Side-chain swaps in an antibody Fv modelled against TusB

The target is TusB from Alteromonas, a subunit of a sulfurtransferase complex. The site spans a stretch of β-strands together with neighbouring loops and helices. All structures and binding effects described here are computed, not measured.

Target sequence: MLINITQAKLDTRQKTLITAALLHNATTSIVFSGDGAYAHVVEQAFLAECVSKSNAESVLHVHVIKEDATARGVTLSQAVNPLDYQGFAALTSTFNQMVTF

Starting Fv, numbered sequentially along each chain: VH: EVQLVESGGDLVKPGGSLKLSCAASGFTFSDYYMSWVRQTPDKRLEWVATISKGGGSTYYPDSVKGRFTISRDNAKNTLYLQMSSLKSEDSAMYYCARVNMVNGVFFEYWGQGTLVTVSA VL: DIVMTQSPSSLTVTAGEKVTMSCTSSQSFAENKERSLGITWYQQKPGQPPKVLIYWLFLRASGVPDRFTGSGSGTDFTLTISSVQAEDLAVYYCQNYQRRSWTFGGGTKLELK

Structure prediction before any mutation:
């Protein structure tokens, strides 16, 4: 399951959905795109909690669009993988299911 | 700097037992899944065992299940592999590896290995 | 129970040539394409432990030159070196992760002519 975060903040309902995705999917991928580049910093405590729950039965992948972070002056966290636009296109073409916030 | 130092490799006879150790430093050991991966003399790589952060879950391939036990001591930053009923096909370089579980599932850091030889 | 098969077992090339090597899974990931993101490539130079080169199918690990690219889908995955350098002499391994299990390909040895 791919979760594309385009907002600078997440509400409680969106965080609950992300947590449920981690419990019910063998692989969950989060990508921070557009204004979502702010969210990987703003929601750092929530992301750290999600990362701590990644395990052999339910794996979490976390990415930030490098160009979107640069355009917004956001410094990339060490906990996330930067993607360029080509990597983003490859990511979105790989998944059959995407949820956008 | 992440460092993983394996020890305890030796020459043993078939049916024998051996305990390997891996001393970890440069990271918060208890935050990571850890694994043993071996390389046989023909240079093939084989995953041997994986243990969860707190040690509550362990995983093995069928080739070693029931003969090998992975364990950890988070207070000592040490990973262990207890091997028993050793066979000649267990002869290999045994690597300690830190597992990435966030951005892919792979062996991110490897030690230099400890050599196990099972020979009559 | 996924078997990863690498080909060729060895390559001999001239410096500056483009090389490709393949890794084929015994099961197709076409119905669940996100499983292909569990493909990892390792480089092992003589006398050294393996080192991660490509993870997540196509992402280069830190410090890995852009001449290395990973790609693939379904059953077929490739590592490409656009212009081979002397320091690229190594054995290359693919690895797949499926729920609680890591499986390696048999390796491809890269040699210079």
């Amino acid at each position: 399951m791919l979760i594309n975060i385009t907002q600078a903040k997440l509400d409680t309902r969106q965080k609950t959905l992300i947590t449920a995705a981690l419990l019910h999917n063998a692989t969950t991928s989060i990508v921070f795109s557009g204004d979502g580049a702010y969210a990987h910093v703003v929601e750092q405590a929530f992301l750290a909690e999600c990362v701590s729950k990644s395990n052999a039965e339910s794996v979490l992948h976390v990415h930030v669009i490098k160009e979107d972070a640069t355009a917004r002056g956001v410094t990339l966290s060490q906990a996330v993988n930067p993607l360029d636009y080509q990597g983003f296109a490859a990511l979105t073409s790989t998944f059959n299911q995407m949820v956008t916030f | 700097e992440v460092q993983l130092v394996e020890s305890g490799g030796d020459l043993v006879k078939p049916g024998g037992s051996l305990k390997l150790s891996c001393a970890a430093s440069g990271f918060t050991f208890s935050d990571y899944y850890m694994s043993w991966v071996r390389q046989t003399p023909d240079k093939r790589l084989e995953w041997v065992a994986t243990i969860s952060k707190g040690g509550g879950s362990t995983y093995y391939p069928d080739s070693v299940k029931g003969r090998f036990t992975i364990s950890r001591d988070n207070a000592k930053n040490t990973l262990y592999l207890q091997m028993s009923s050793l066979k000649s096909e267990d002869s290999a370089m045994y690597y300690c590896a830190r597992v990435n579980m966030v951005n892919g599932v792979f062996f991110e850091y490897w030690g230099q290995g400890t050599l196990v030889t099972v020979s009559a | 129970d996924i078997v990863m098969t690498q080909s060729p077992s060895s390559l001999t090339v001239t410096a500056g040539e483009k090389v490709t090597m393949s890794c084929t899974s015994s099961q197709s990931f076409a119905e669940n394409k996100e499983r292909s993101l569990g493909i990892t490539w390792y480089q092992q130079k003589p006398g050294q432990p393996p080192k991660v080169l490509i993870y997540w199918l196509f992402l280069r690990a830190s410090g890995v030159p852009d001449r290395f690219t990973g790609s693939g889908s379904g059953t077929d995955f490739t590592l490409t070196i656009s212009s081979v350098q002397a320091e690229d002499l190594a054995v290359y391994y693919c690895q797949n992760y499926q729920r609680r299990s890591w499986t390696f390909g048999g390796g491809t040895k890269l040699e210079l002519k």

In the starting model, the heavy-chain loops meet target Val51 to Glu57, and CDR-H3 runs beside the target strand from Val59 to His63, reaching Asn81. The light chain shares some of this surface and also covers target Leu83 and Ala90 to Phe95. Each round is compared with the parent, the best design up to that point.

Round 1. Arginine in place of heavy-chain Lys53 (CDR-H2) and tyrosine in place of light-chain Gly38 (CDR-L1) likely make a far better binder. Lys53 donates a hydrogen bond to the backbone of target Ser52, whereas arginine bonds to that of Ser54. Gly38 has no steady contact, but tyrosine lies against target Thr27 and His61 and hydrogen-bonds to both. Light-chain Leu59 loses target Leu83. A ring with a hydroxyl plausibly suits this partly polar strand surface, although the gain cannot be assigned to either swap alone. Both are carried forward.

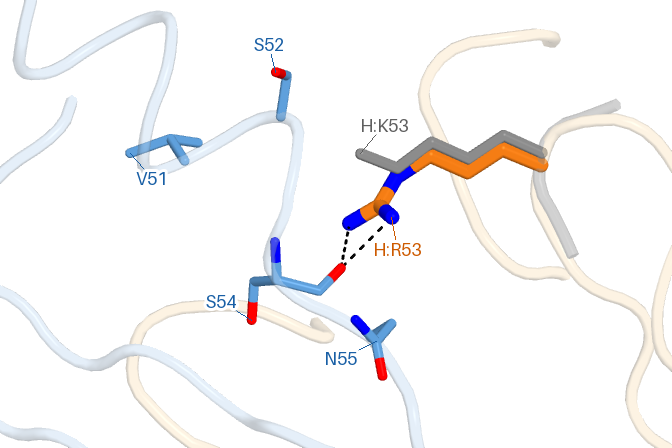
Arginine in place of heavy-chain Lys53 near target Ser52 and Ser54, with the old side chain gray, the new one orange and target residues blue. The close-ups each come from a single predicted structure, whose polar contacts are dashed; the text counts only contacts that most of the models share.

Round 2. With tyrosine in place of heavy-chain Arg53 and methionine in place of heavy-chain Asn103 (CDR-H3), the target is predicted to find a much looser partner. Tyrosine keeps the bond to the target Ser54 backbone. Asn103 hydrogen-bonds to target Asn81 and the Val62 backbone, whereas methionine only rests against His63 and Asn81. Heavy-chain Met101 and Val102 also lose target Ser54 and Val51, respectively. Despite new backbone bonds elsewhere, removing the amide at 103 is a plausible cost, though the charge at 53 is lost too. The parent stands.

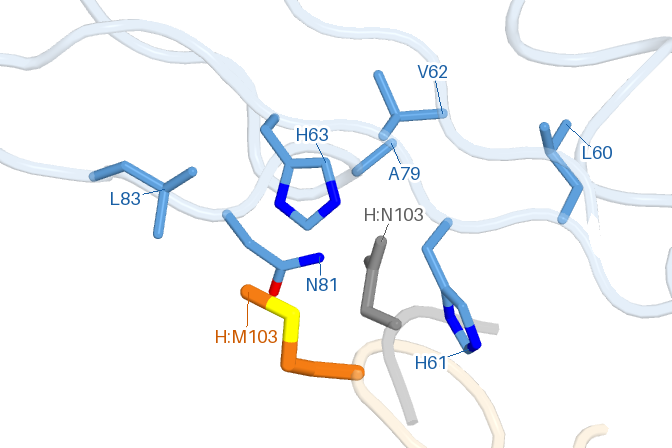
Methionine in place of heavy-chain Asn103, with target Val62, His63 and Asn81.

Round 3. Aspartate in place of both light-chain Leu37 (CDR-L1) and light-chain Tyr55 (framework) is, in a word, neutral for predicted binding. Leu37 touches target Leu91, Thr94 and Phe95, and Tyr55 lies against and hydrogen-bonds to target Asn81. Neither aspartate makes steady contact. Other contacts lapse too, while light-chain Trp56 gains target Phe95. The contacts do not explain why so much loss costs so little, and opposing effects of the swaps remain possible. Neither is kept.

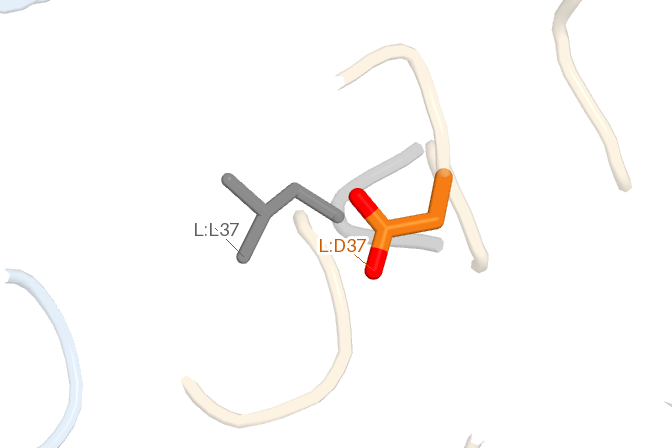
Aspartate in place of light-chain Leu37, with the old binder laid onto the new pose and no target residue near enough to draw.

Round 4. According to the model, tyrosine in place of heavy-chain Met101 (CDR-H3) likely diminishes binding. Both residues touch target Asn55 and Ala56, but the backbone hydrogen bond from this position moves from target Ser54 to Leu60. Heavy-chain Tyr33 loses its bond to the target Ala56 backbone, and light-chain Tyr55 lies less closely against target Asn81. The bulky ring probably disturbs the fit around the target loop. The parent is unchanged.

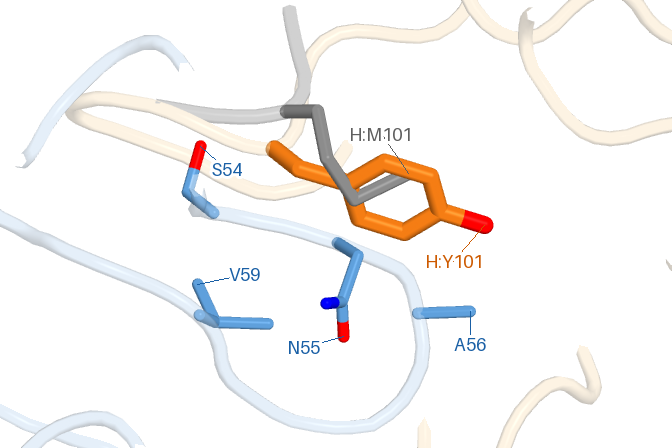
Tyrosine in place of heavy-chain Met101, beside target Ser54, Asn55 and Ala56.

Round 5. Proline in place of light-chain Tyr55 likely gives a better binder. Tyrosine's contacts with target Asn81 disappear, and proline makes no steady ones of its own. Heavy-chain Asn103 also loses its hydrogen bond to Asn81, while light-chain Glu34 gains one to the backbone of target Met1. The contacts offer little explanation. Proline may restrain the approach to CDR-L2, or removing the ring may let neighbouring loops settle. This design becomes the parent.

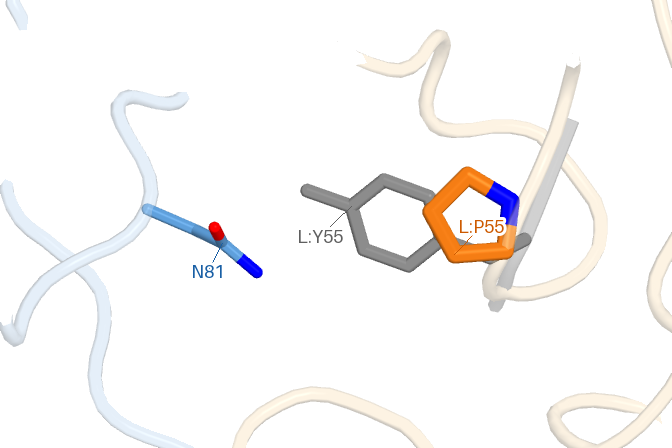
Proline in place of light-chain Tyr55, with target Asn81.

Round 6. If glutamine in place of heavy-chain Asn103 and leucine in place of light-chain Phe58 (CDR-L2) are introduced, a looser complex is expected. In this parent, Asn103 pairs its backbone with target Leu60 and hydrogen-bonds to the backbones of Val62 and Ala79. Glutamine, a methylene longer, retains only the contact with Asn81. Phe58 covers Gly87, Ala90 and Leu91 on a target helix, whereas leucine reaches only Ala90. Either the misplaced amide or the reduced hydrophobic cover could account for the decline. Both swaps are dropped.

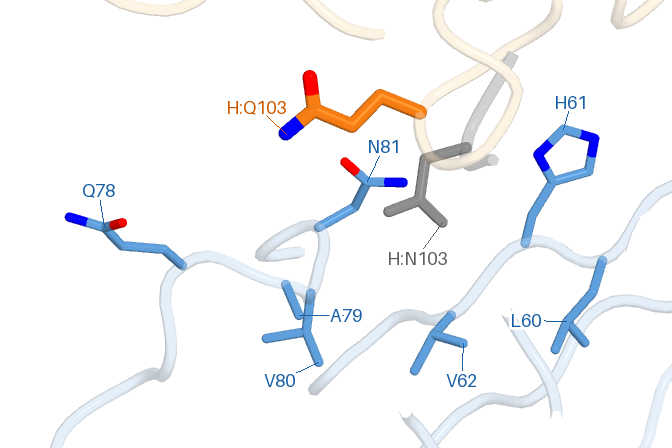
Glutamine in place of heavy-chain Asn103, with target Leu60, Val62, Ala79 and Asn81.

Round 7. The predicted verdict on serine in place of heavy-chain Arg53 and isoleucine in place of light-chain Tyr38 is far worse. In the parent, Arg53 bonds to the target Ser54 backbone, and Tyr38 bonds to target Thr27 while lying against Thr27, Val59 and His61. The variant cannot be placed on the target with confidence, so its contacts are unknown. Serine lacks arginine's reach and isoleucine may fit poorly against the strands, but these explanations are conjecture. The parent is retained.

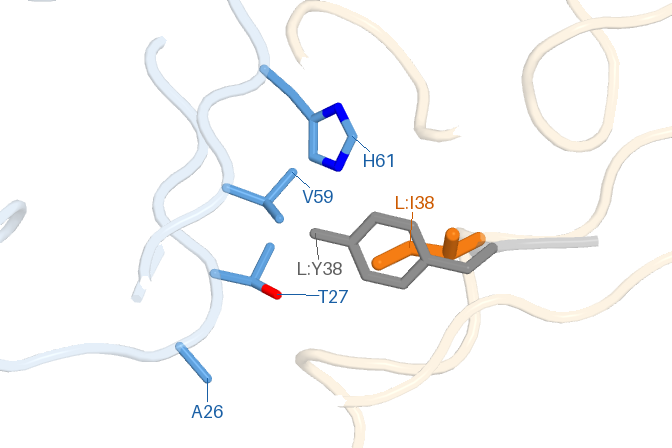
Isoleucine in place of light-chain Tyr38, with target Thr27, Val59 and His61.

Round 8. Lysine in place of heavy-chain Arg53 and glycine in place of light-chain Tyr38 likely have little effect on binding. Lysine only grazes target Ser52, and glycine gives up all of tyrosine's contacts. New contacts in CDR-L1 may compensate: light-chain Glu31 and Glu34 form backbone bonds with target Asn96 and Thr94, and light-chain Leu37 reaches target His61. These swaps reverse round 1, so the large benefit predicted there appears to depend on context and fades once light-chain Pro55 is present. The parent keeps Arg53 and Tyr38.

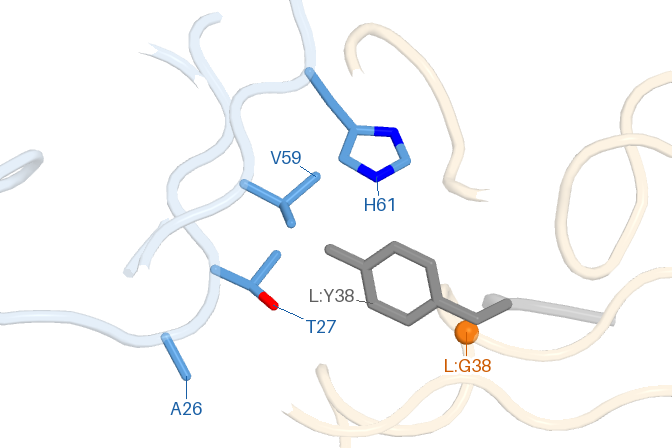
Glycine in place of light-chain Tyr38, with target Thr27, Val59 and His61.

Round 9. Methionine in place of light-chain Arg35 (CDR-L1) and tyrosine in place of light-chain Trp56 (CDR-L2) likely yield a poorer binder. Neither residue at 35 touches the target steadily. Trp56 spans target His61, His63 and Leu91, whereas the smaller tyrosine keeps the histidines but misses Leu91. Heavy-chain Met101 loses target Ser54 and Ala56, and heavy-chain Val102 loses target Val51. The indole may be better sized to bridge strand and helix, although an indirect effect of position 35 is not excluded. The swaps are set aside.

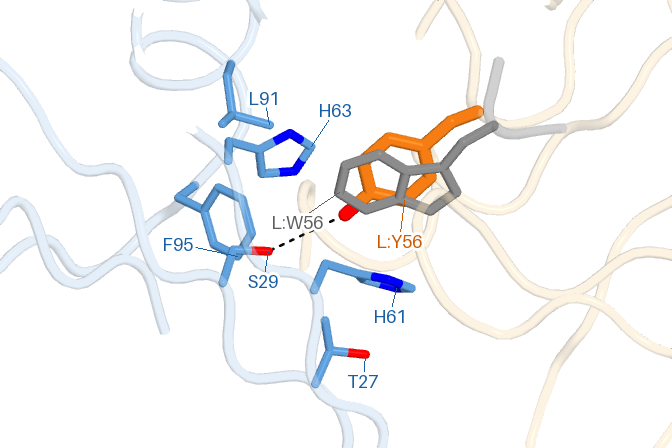
Tyrosine in place of light-chain Trp56, with target His61, His63 and Leu91.

Round 10. Given valine in place of heavy-chain Met101 and phenylalanine in place of light-chain Leu59 (CDR-L2), the target is predicted to find a tighter partner. Valine keeps the backbone bond to target Ser54 and the contact with Asn55, giving up Ala56. Leu59 touches only target Leu83, whereas phenylalanine extends over Asn81, Pro82 and Leu83. Heavy-chain Tyr59 gains a bond to target Glu57, and light-chain Glu34 and Leu37 gain target Thr94 and His61, though light-chain Tyr38 leaves His61. The ring's wider coverage is a plausible source of the gain, but it is not isolated. Both swaps enter the parent.

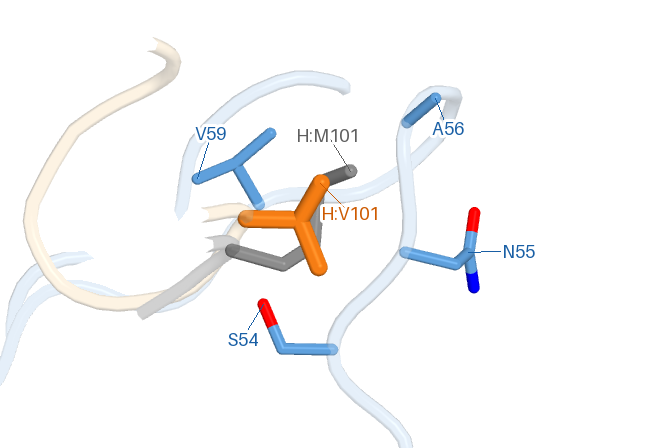
Valine in place of heavy-chain Met101, beside target Ser54, Asn55 and Ala56.

Round 11. Histidine in place of heavy-chain Tyr59 (CDR-H2) and asparagine in place of light-chain Phe58 are, in short, worse in the prediction. Tyr59 hydrogen-bonds to target Glu57, which the shorter histidine scarcely reaches. Asparagine abandons phenylalanine's contacts with target Gly87, Ala90 and Leu91, and light-chain Trp56 and Phe59 lose target Leu91 and Leu83. New hydrogen bonds to target Asn81 and His61 do not appear to compensate. As in round 6, the nonpolar helix face seems better served by a broad ring, though again another swap is involved. The parent stays.

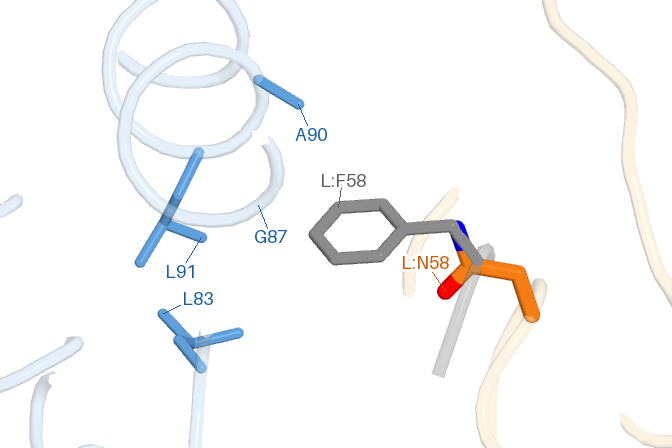
Asparagine in place of light-chain Phe58, with target Gly87, Ala90 and Leu91.

Round 12. The model indicates that tyrosine in place of heavy-chain Val101 greatly diminishes binding. Tyrosine adds contact with target Ala56, but the backbone bond again shifts from target Ser54 to Leu60, and heavy-chain Tyr33 again loses the Ala56 backbone. Light-chain Leu37 and Phe58 lose target His61 and Gly87. The same pattern from a single swap in two different parents suggests that this position accommodates methionine or valine more readily than a rigid ring. Valine is retained.

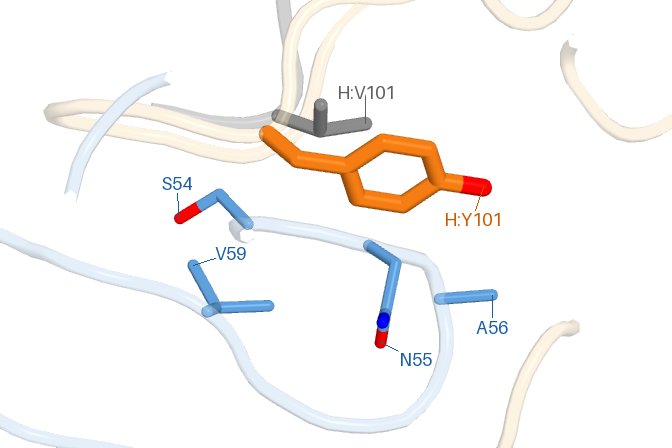
Tyrosine in place of heavy-chain Val101, beside target Ser54, Asn55 and Ala56.

Round 13. Leucine in place of light-chain Phe59 and aspartate in place of light-chain Tyr97 (CDR-L3) likely produce a far poorer binder. Phenylalanine's cover of target Asn81 to Leu83 shrinks to a marginal contact with Asn81. Tyr97 lies against target Ala56 and bonds to its backbone, while aspartate makes no steady contact, although light-chain Trp102 now touches Ala56. Aspartate also brings negative charge toward the loop carrying target Glu57, which may be unfavourable. Either swap could be responsible, and neither is kept.

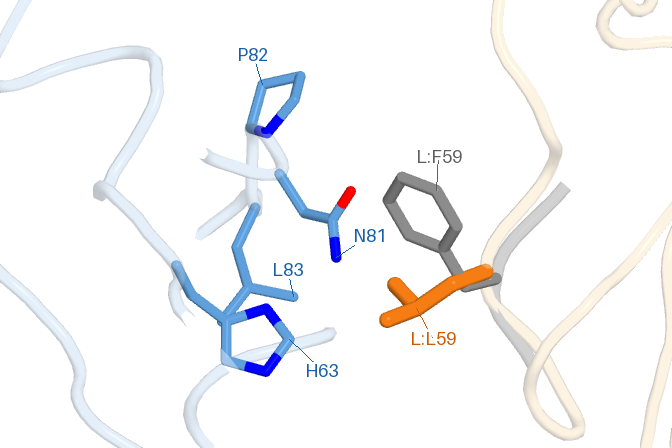
Leucine in place of light-chain Phe59, with target Asn81, Pro82 and Leu83.

Round 14. With valine in place of light-chain Leu37 and serine in place of light-chain Leu57 (CDR-L2), a much looser complex is expected. Leu37 touches target His61 and Phe95, and Leu57 brushes target Thr94, but neither replacement makes steady contact. Light-chain Lys33 and Glu34 also lose target Thr94 and Phe95. Because removing Leu37 is tolerated in round 3, its direct contacts may not be the explanation. The wider release of CDR-L1 may matter more, or Leu57 may support the loops. The parent stands.

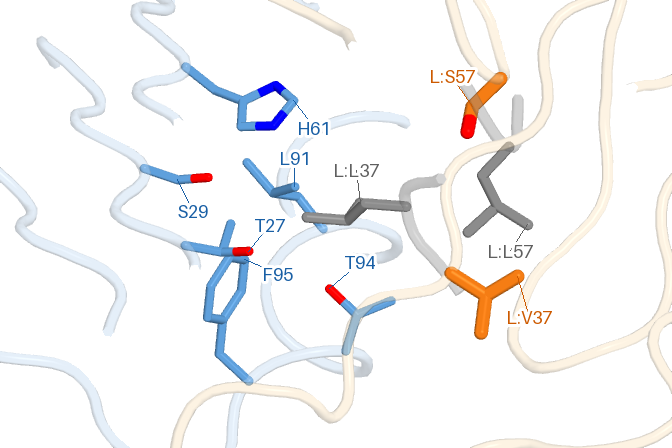
Valine in place of light-chain Leu37 and serine in place of light-chain Leu57, with target His61, Thr94 and Phe95.

Round 15. Glutamine in place of heavy-chain Asn103 and tyrosine in place of light-chain Pro55 are, in summary, predicted to be far worse. Both new residues touch target His61 and Asn81 and hydrogen-bond to Asn81. However, Asn103's bonds to the backbones of target Leu60, Val62 and Ala79 are gone, and heavy-chain Gly104 and Val105 lose target His61 and Val59. The larger side chains may compete for the same space and displace CDR-H3 from the strand, consistent with rounds 5 and 6. Both swaps are discarded.

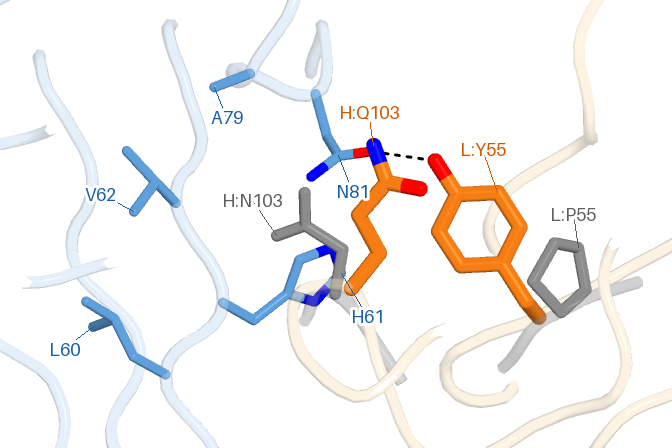
Glutamine in place of heavy-chain Asn103 and tyrosine in place of light-chain Pro55, with target His61, Val62 and Asn81.

The best design overall comes from round 10 and carries heavy-chain Arg53 and Val101 with light-chain Tyr38, Pro55 and Phe59. It is predicted to bind far better than the starting Fv, and its interface is modelled with confidence.

Final sequence: VH: EVQLVESGGDLVKPGGSLKLSCAASGFTFSDYYMSWVRQTPDKRLEWVATISRGGGSTYYPDSVKGRFTISRDNAKNTLYLQMSSLKSEDSAMYYCARVNVVNGVFFEYWGQGTLVTVSA VL: DIVMTQSPSSLTVTAGEKVTMSCTSSQSFAENKERSLYITWYQQKPGQPPKVLIPWLFFRASGVPDRFTGSGSGTDFTLTISSVQAEDLAVYYCQNYQRRSWTFGGGTKLELK

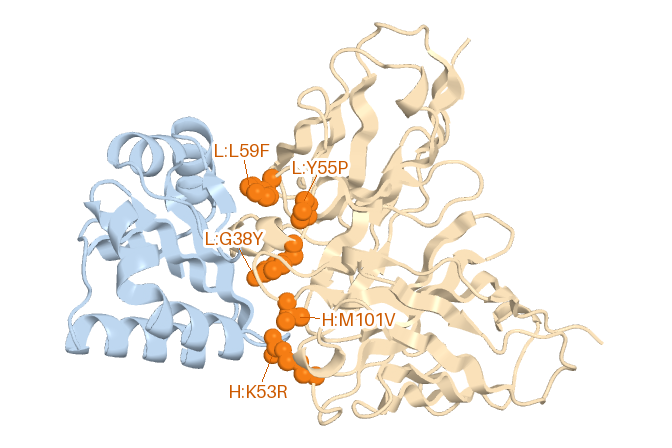
The final complex, with the target pale blue, the binder pale orange and side chains that differ from the start as orange spheres.

The predictions favour a binder that hydrogen-bonds to the target's exposed backbone and covers the adjoining nonpolar surface with aromatic rings. In CDR-H3, this means the short amide of heavy-chain Asn103 beside target Leu60, Val62 and Ala79, and valine or methionine at heavy-chain 101 beside target Ser54. In CDR-L2, it means light-chain Trp56 across target His61, His63 and Leu91, Phe58 on the helix, and Phe59 over Asn81 to Leu83. Heavy-chain Tyr33 and Tyr59 and light-chain Tyr97 supply hydrogen bonds to target Ala56 and Glu57, with light-chain Arg100 forming a salt bridge to Glu57, while CDR-L1 stays against target Thr94 and Phe95. Heavy-chain Arg53 with light-chain Tyr38 helps in one context, but lysine with glycine is predicted to do about as well alongside light-chain Pro55.

The clearest preferences, each isolated by a single swap, are proline over tyrosine at light-chain 55 and avoidance of tyrosine at heavy-chain 101. Paired swaps also argue, less directly, against lengthening heavy-chain Asn103, shrinking the CDR-L2 rings or the tyrosines at heavy-chain 59 and light-chain 97, trimming light-chain Leu37 and Leu57 together, and combining serine at heavy-chain 53 with isoleucine at light-chain 38.